# Fitting a nanobody to a HigB family toxin

Let's begin with the surface our binder covered. The target was a type II toxin-antitoxin system HigB family toxin from Cyanophyceae, and the nanobody lay across a patch of its beta strands, bordered by loops and by charged side chains from its helices.

Here is the target: MHLISVGKLIKAAAQYPNTVEIVKNFAKKVENSNWRNLIDVQADYPSAEAVGRFTVFNIKGNRYRLILAIDYESQVASFKYFLNHADYSKDEWKNDPHY

And here is the starting nanobody: QVQLQESGGGLVAAGGSLRLSCAASGNTDNIFIMGWYRQAPGKERELVASISRSGKTKYADSVKGRFTISRDNAKNTVYLAMASLKPEDTAVYYCAAHVERDPYGVSRYDYVHVYWGQGTQVTVSS

Here is the predicted structure of the unmutated complex.
Amino acid sequence: MHLISVGKLIKAAAQYPNTVEIVKNFAKKVENSNWRNLIDVQADYPSAEAVGRFTVFNIKGNRYRLILAIDYESQVASFKYFLNHADYSKDEWKNDPHY
Amino acid sequence: QVQLQESGGGLVAAGGSLRLSCAASGNTDNIFIMGWYRQAPGKERELVASISRSGKTKYADSVKGRFTISRDNAKNTVYLAMASLKPEDTAVYYCAAHVERDPYGVSRYDYVHVYWGQGTQVTVSS
């Protein structure tokens, strides 16, 4: 599927130590995937969760959350947020009108 | 708002070729991905091919090596060259455009919205 806003993902991850290579590999994995539903996502990322209309991935254990909007029919995903655990737990990302 | 007009469908013999065109008009500045999707009777609509603004392409496994997607950014037009057509390629083919932002312009958050064409019939006879 296509991943939109990969440049924004890399830039967001770069504010944290040792994250850029991990998110580049994550972006490559998404681009090479044909996920049809959350079950397919969880086969590749067992801890991935659907939260509202977004899909949340754990990065470096529970240190970071990577949040995508996935449109399974169109095979397009969009980067929304890259957050550390503390900022993720504030739930401010749920104020997104597309949550 | 984006409007999409498909053309180039029709009846063709197996092994034949067709070229589909999709012209985008309206508010086209934020189209990041255009693509072709198809729906056969009694089946769900599926991705055939898509192309990003930068020229990155994706293909369904069933069409790899036979279909080629291309894009003319100056004309806001996407093309699907279909070769070695098979009866199982018979479907209504839809163009789609993916726009990154709120289509009403009231949100500061990024948003992906999909606009669909009305479709063009492709029929491949054996």
């Amino acid at each position: 599927m296509h991943l939109i806003s990969v440049g924004k993902l890399i830039k967001a991850a770069a504010q944290y130590p040792n994250t850029v290579e991990i998110v580049k590999n994550f972006a490559k994995k998404v681009e090479n995937s044909n996920w049809r539903n959350l079950i397919d996502v969880q086969a590749d990322y067992p801890s991935a969760e659907a939260v509202g209309r977004f899909t949340v991935f754990n990065i470096k254990g529970n240190r970071y959350r990577l949040i995508l909007a996935i449109d399974y029919e169109s095979q397009v995903a969009s980067f929304k947020y890259f957050l550390n655990h503390a900022d993720y737990s504030k739930d401010e990302w749920k104020n997104d009108p597309h949550y | 708002q984006v409007q999409l007009q498909e053309s180039g469908g029709g009846l063709v013999a197996a092994g034949g070729s067709l070229r589909l065109s999709c012209a985008a008009s309206g508010n086209t500045d934020n189209i990041f991905i255009m693509g072709w999707y198809r729906q056969a009777p009694g089946k769900e609509r599926e991705l055939v091919a898509s192309i990003s603004r930068s020229g990155k392409t994706k293909y369904a496994d069933s069409v790899k090596g036979r279909f080629t997607i291309s894009r003319d950014n100056a004309k806001n037009t996407v093309y699907l060259a279909m070769a070695s057509l098979k009866p199982e390629d018979t479907a209504v083919y839809y163009c789609a455009a993916h726009v990154e932002r709120d289509p009403y312009g009231v949100s500061r958050y990024d948003y992906v919205h999909v606009y669909w064409g009305q479709g063009t019939q492709v029929t491949v006879s054996s």

Every structure and binding outcome I'll describe was computed, and none was measured in an experiment. Numbering runs sequentially along each chain, without an antibody scheme, and edits always refer to the binder.

## 1. Y109H

The first mutant changed Y109 in CDR3, which rested against the target's D96 and P97. Under Y109H, interaction with the target was predicted to be disfavoured, so the starting design remained the current lead. No reliable pose emerged, leaving no contacts to explain the loss.

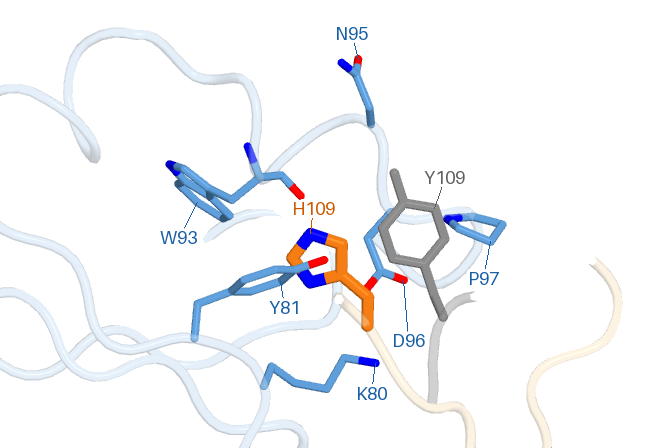
Y109H is overlaid on the earlier pose, with the old side chain gray, the new one orange and target residues, including D96 and P97, blue. The close-ups each come from a single predicted structure, whose polar contacts are dashed; the text goes by what most predictions agree on, which may be fewer bonds.

## 2. K56H+Y111F+V112I

In CDR2, K56 formed a salt bridge with target E31, while in CDR3, Y111 touched target H98 and V112 touched target I4. Under these edits, predicted affinity moved downward. The binder could not be placed with confidence. Losing the charge pair may have hurt, but that edit wasn't isolated.

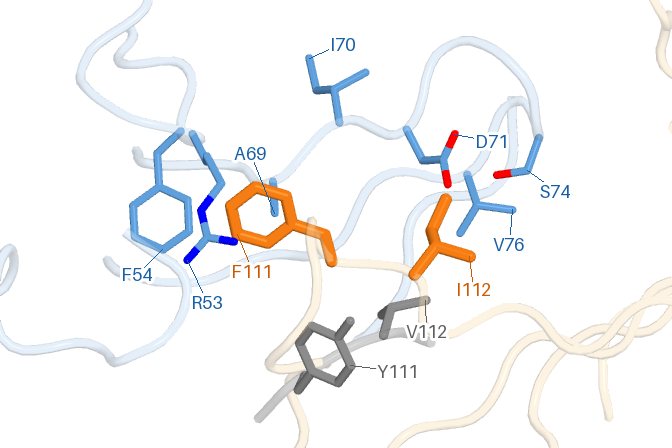
Y111F and V112I are overlaid on the earlier pose, with target residues including F54, D71, S74 and V76.

## 3. H98F+Y111E

Both chains had an H98. The binder's hydrogen-bonded to target S74 and lay against S74 and V76, while the target's touched binder Y111. After H98F+Y111E, the binder showed a predicted loss in affinity relative to the current lead. Its pose was uncertain. One possible cause was that phenylalanine cannot make histidine's hydrogen bond.

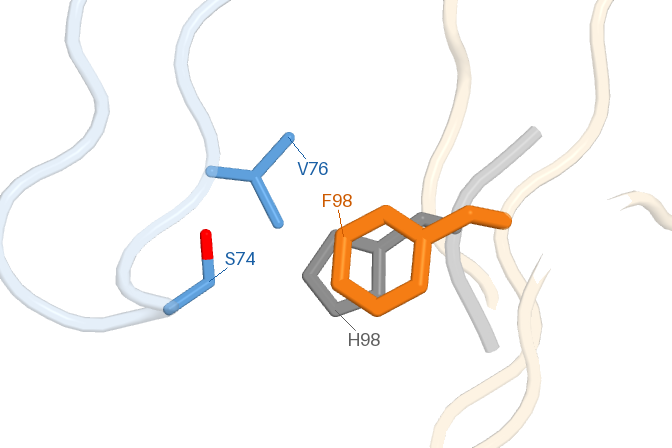
H98F is shown with target S74 and V76.

## 4. S107T+Y111F+V112I

S107 in CDR3 had no lasting partner, while Y111 and V112 met target H98 and I4. The thing to know about this mutant is that it weakened the modelled interaction. Again there was no trustworthy pose. Two losses now shared Y111F+V112I, casting suspicion on the pair without singling out either edit.

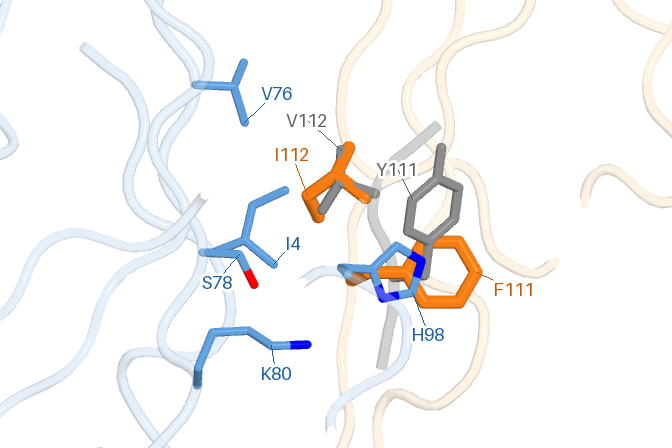
V112I and Y111F appear with target I4, V76, S78, K80 and H98.

## 5. I33V

Over in CDR1, I33 sat against the target's strand residues H2, I4 and V76. With I33V, the binder appeared in the prediction to bind far more tightly, and this became the current lead. Valine kept those partners, while binder F32 gained contact with target I4, and binder V112 with target S78. Removing one methyl group perhaps let the neighbouring loops settle closer.

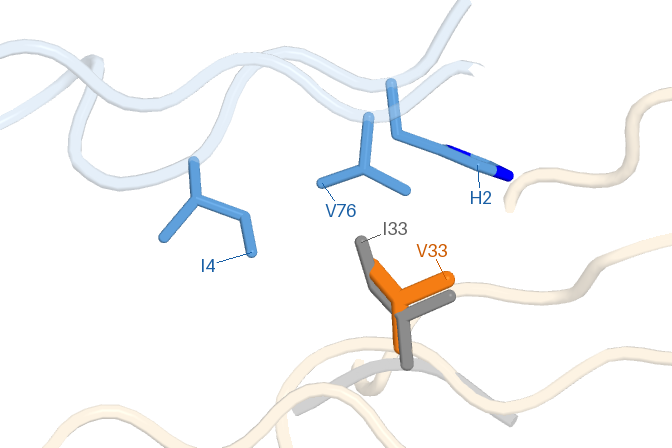
I33V is shown with target H2, I4 and V76.

## 6. S50G

S50 in CDR2 hydrogen-bonded to target H2. Under S50G, the computed interaction was strongly disfavoured, and the pose was unresolved. Glycine removes the hydroxyl and loosens the backbone, and either change could have unsettled this contact.

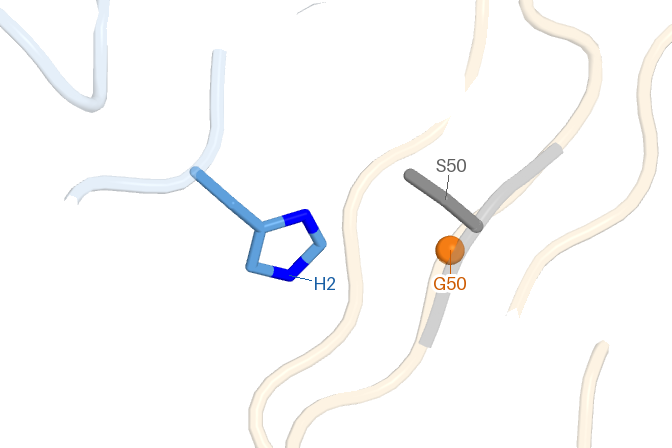
S50G appears with target H2.

## 7. E100S+V112E

In CDR3, E100 hydrogen-bonded to target S5 and paired with the charge of target K8, while V112 leaned on target I4 and S78. Under E100S+V112E, predicted affinity moved sharply downward. No dependable pose emerged. Putting a carboxylate against the target's nonpolar I4 was plausibly costly, though E100S may have contributed.

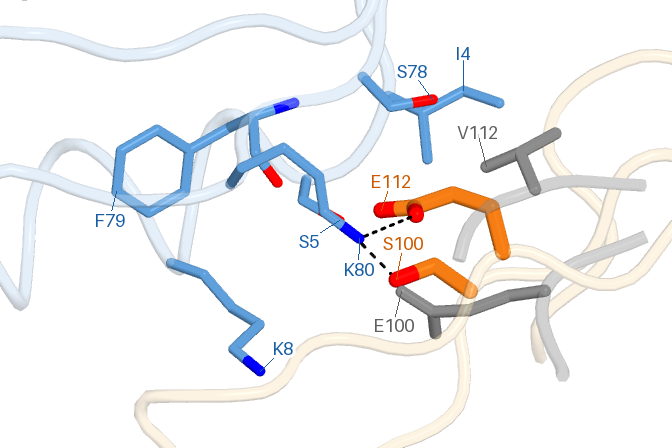
V112E and E100S are shown with target residues including I4, S5, K8 and S78.

## 8. V33L+H98F+Y111E

Binder V33 touched target H2, I4 and V76, binder H98 met target S74 and V76, and binder Y111 met target H98. After these edits, the binder showed a large predicted loss in affinity relative to the current lead. Its placement was uncertain. Leucine may have crowded a spot that suited valine, but the other two edits had already fared poorly together.

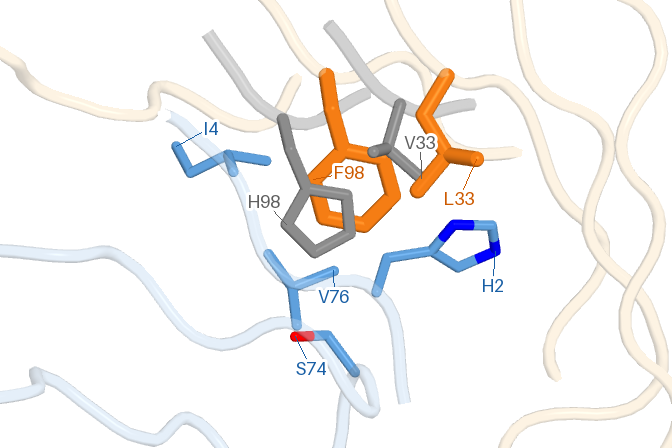
H98F and V33L appear with target H2, I4, S74 and V76.

## 9. K58I+Y109H+Y111E

K58 in CDR2 lay against target H2 and hydrogen-bonded to the backbone of target E31. Binder Y109 touched target D96 and P97, and binder Y111 touched target H98. The thing to know about this combination is that it strengthened the predicted interaction, and all three edits joined the current lead.

I58 nestled against target M1 and H2. H109 touched target K80 and Y81 and hydrogen-bonded to Y81 and D96, while E111 stayed against target H98. Binder K56 gained hydrogen bonds to the target backbone at M1 and E31, as did binder D110 to target S5. In exchange, binder V33 left target I4, and target S74 lost its backbone bond with binder Y37 and its packing with binder H98.

Remember that Y109H alone had lost ground. Its effect seemed to depend on its surroundings, and no single edit can take the credit here.

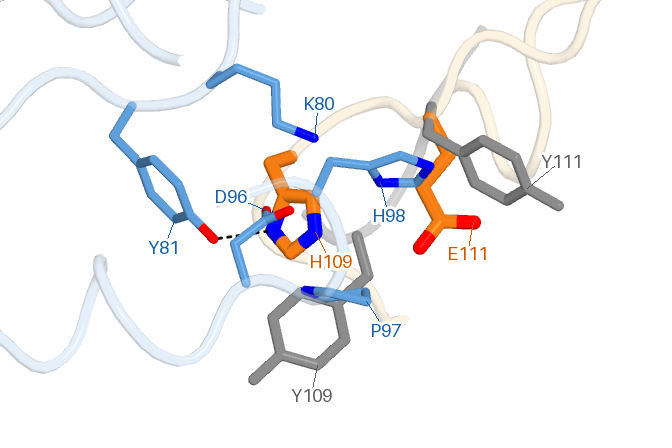
Y109H and Y111E are shown with target K80, Y81, D96, P97 and H98, the old binder overlaid on the new pose.

## 10. S50H+E100F

Binder S50 hydrogen-bonded to target H2, while binder E100 touched target I4 and bonded to target S5. With S50H+E100F, the modelled binder appeared to bind far less tightly. There was no convincing pose, so I can only suggest that one or both rings were too bulky.

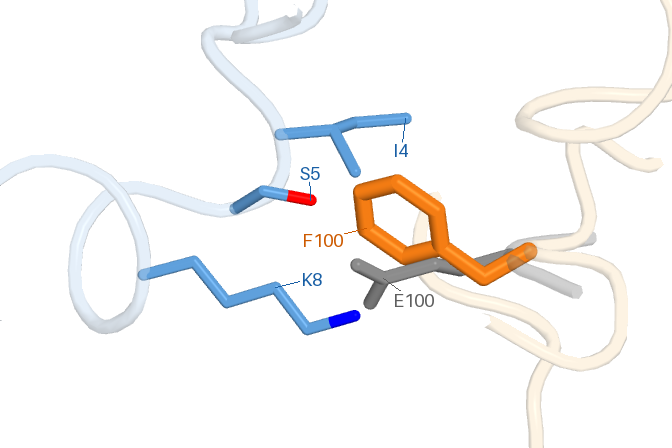
E100F is overlaid on the earlier pose, with target I4, S5 and K8.

## 11. V112I

Binder V112 rested on target I4. Under V112I, the predicted interaction was essentially unaffected, and the current lead kept valine. Isoleucine reached target S78 as well as I4, but binder V33 lost touch with target V76, perhaps cancelling any benefit.

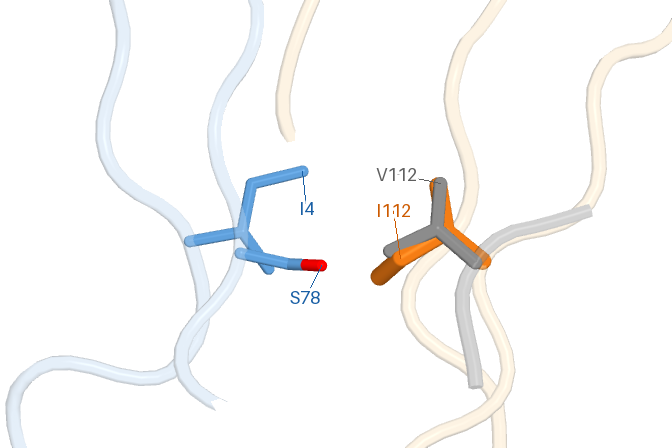
V112I appears with target I4 and S78.

## 12. K56E

Binder K56 touched target H2, bonded to the target backbone at M1 and E31, and formed a salt bridge with that same glutamate. Under K56E, computed affinity moved steeply downward. The new carboxylate sat close to target E31, so attraction had probably turned into repulsion.

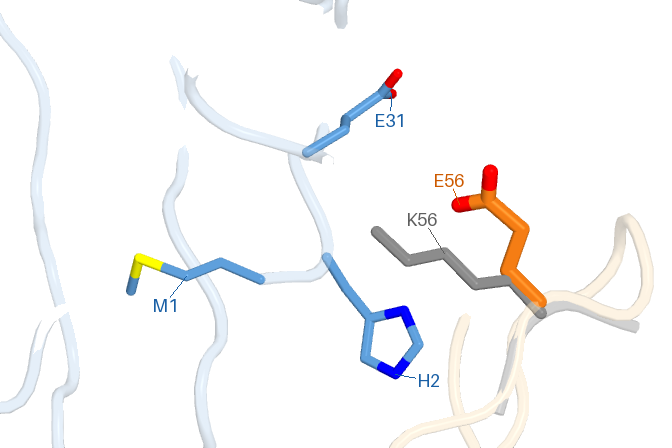
K56E is shown with target M1, H2 and E31.

## 13. I58Y+V112K

Binder I58 lay against target M1 and H2, and binder V112 against target I4. After I58Y+V112K, the binder showed a large loss in predicted affinity relative to the current lead. The pose shifted: Y58 met target Q75, K112 found no stable partner, and binder H109 lost its packing with target K80 and its bond to target Y81. A large ring and a long, charged chain may both have fitted poorly where compact, nonpolar residues had been.

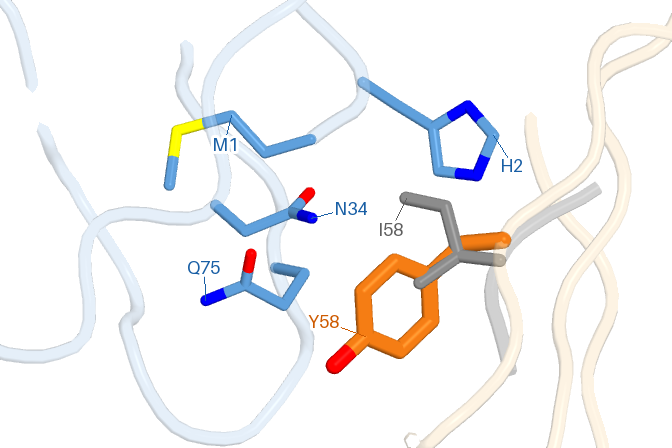
I58Y appears with target M1, H2, N34 and Q75.

## 14. H98Y+V112I

Binder H98 hydrogen-bonded to target S74 and touched target V76, while binder V112 touched target I4. The thing to know about H98Y+V112I is that it greatly weakened the modelled interaction. Y98 lay against target I4 and V76 without the S74 bond, and I112 stayed on I4. The salt bridge from framework R45 to target E73 vanished, as did binder H109's packing with target K80 and bond to target D96. Since V112I alone had been neutral, the larger tyrosine was the likely culprit.

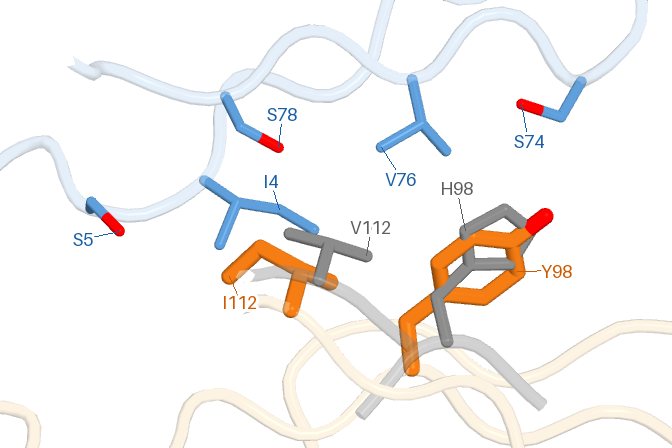
H98Y and V112I are shown with target I4, S5, S74, V76 and S78.

## 15. F32I+E100V

F32 in CDR1 only grazed target I4, whereas E100 in CDR3 pressed against it and hydrogen-bonded to target S5. With F32I+E100V, the binder was predicted to bind more tightly, and this mutant became the current lead. Now I32 sat against target I4, while V100 merely brushed it and made no bond to S5. Isoleucine may have been a better partner for that nonpolar side chain, though neither edit was tried alone.

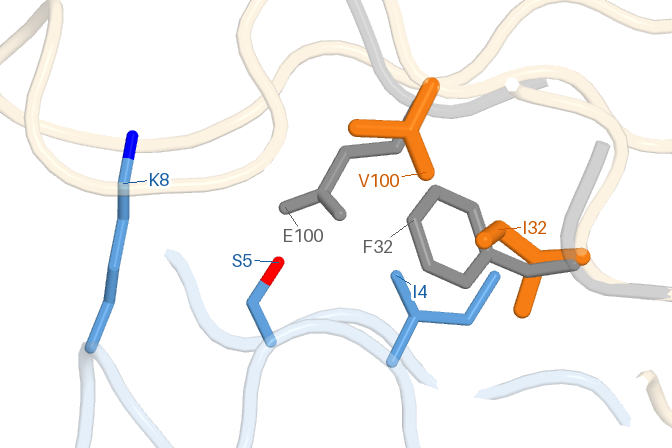
E100V and F32I appear with target I4, S5 and K8.

## 16. V112I

In this new background, binder V112 still rested on target I4. Under V112I, the computed interaction was about unchanged, and valine stayed. Isoleucine again added contact with target S78, suggesting room for another methyl group but little reward for it.

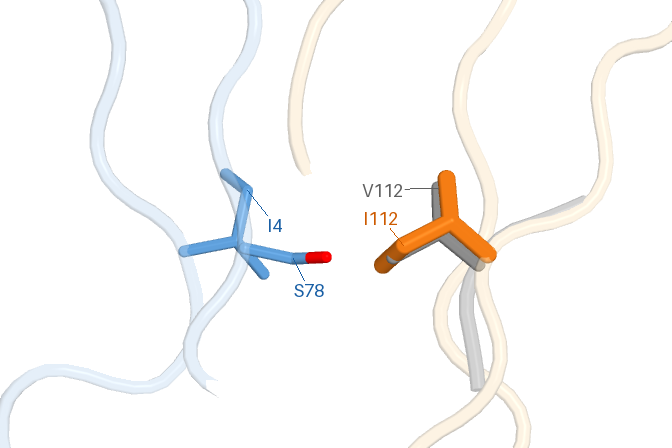
V112I is shown beside target I4 and S78.

## 17. I58V+P103S+D110N

Binder I58 touched target M1 and H2. In CDR3, P103 had no lasting contact, while D110 bonded to target S5 and formed a salt bridge with target K8. Under these edits, predicted affinity moved downward, and the current lead stood.

V58 touched target M1, H2 and Q75, and S103 remained unengaged. N110 bonded to target S5 and the backbone of target F79 but lost K8, and binder H109 lost its bonds to target K80 and D96. The missing charge was a plausible cause, though it wasn't isolated.

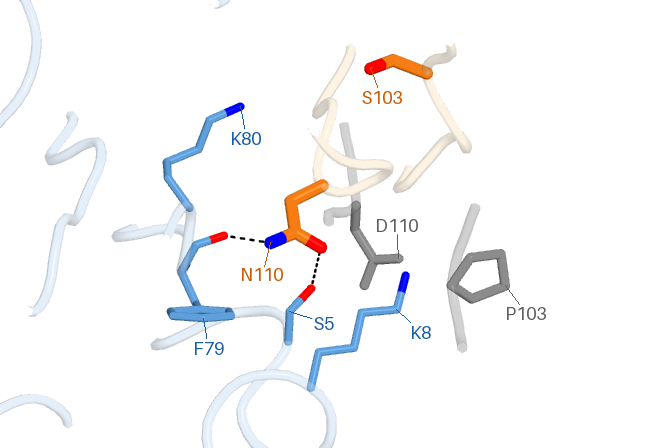
D110N and P103S appear with target S5, K8, F79 and K80.

## What this target wanted

The best design overall was mutant 15, carrying F32I+I33V+K58I+E100V+Y109H+Y111E. It had a confidently modelled interface and was predicted to bind far better than the start.

Here is its sequence: QVQLQESGGGLVAAGGSLRLSCAASGNTDNIIVMGWYRQAPGKERELVASISRSGKTIYADSVKGRFTISRDNAKNTVYLAMASLKPEDTAVYYCAAHVVRDPYGVSRHDEVHVYWGQGTQVTVSS

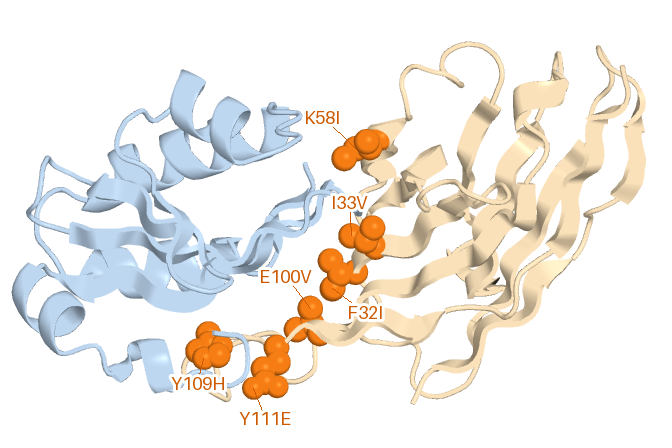
The whole final complex shows the target in pale blue, the binder in pale orange and side chains that differ from the start as orange spheres.

So what should you take away? Over the target's M1, H2, I4 and V76, the predictions favoured branched, nonpolar side chains: isoleucine at binder positions 32 and 58, valine at 33, and either at 112. Of these, only V33 showed a gain on its own.

Around that patch, they favoured complementary charges, with binder K56 facing target E31, binder D110 facing target K8, and the unedited framework R45 facing target E73. They also favoured modestly sized hydrogen-bonding residues: binder S50 for target H2, binder H98 for target S74 and, alongside its companion edits, binder H109 for target K80 and D96.

The predictions argued against a negative charge at binder position 56 and glycine at 50. Less certainly, because these edits came in groups, they argued against charge at 112, a neutral 110, and bulkier rings at 50, 58, 98 or 100.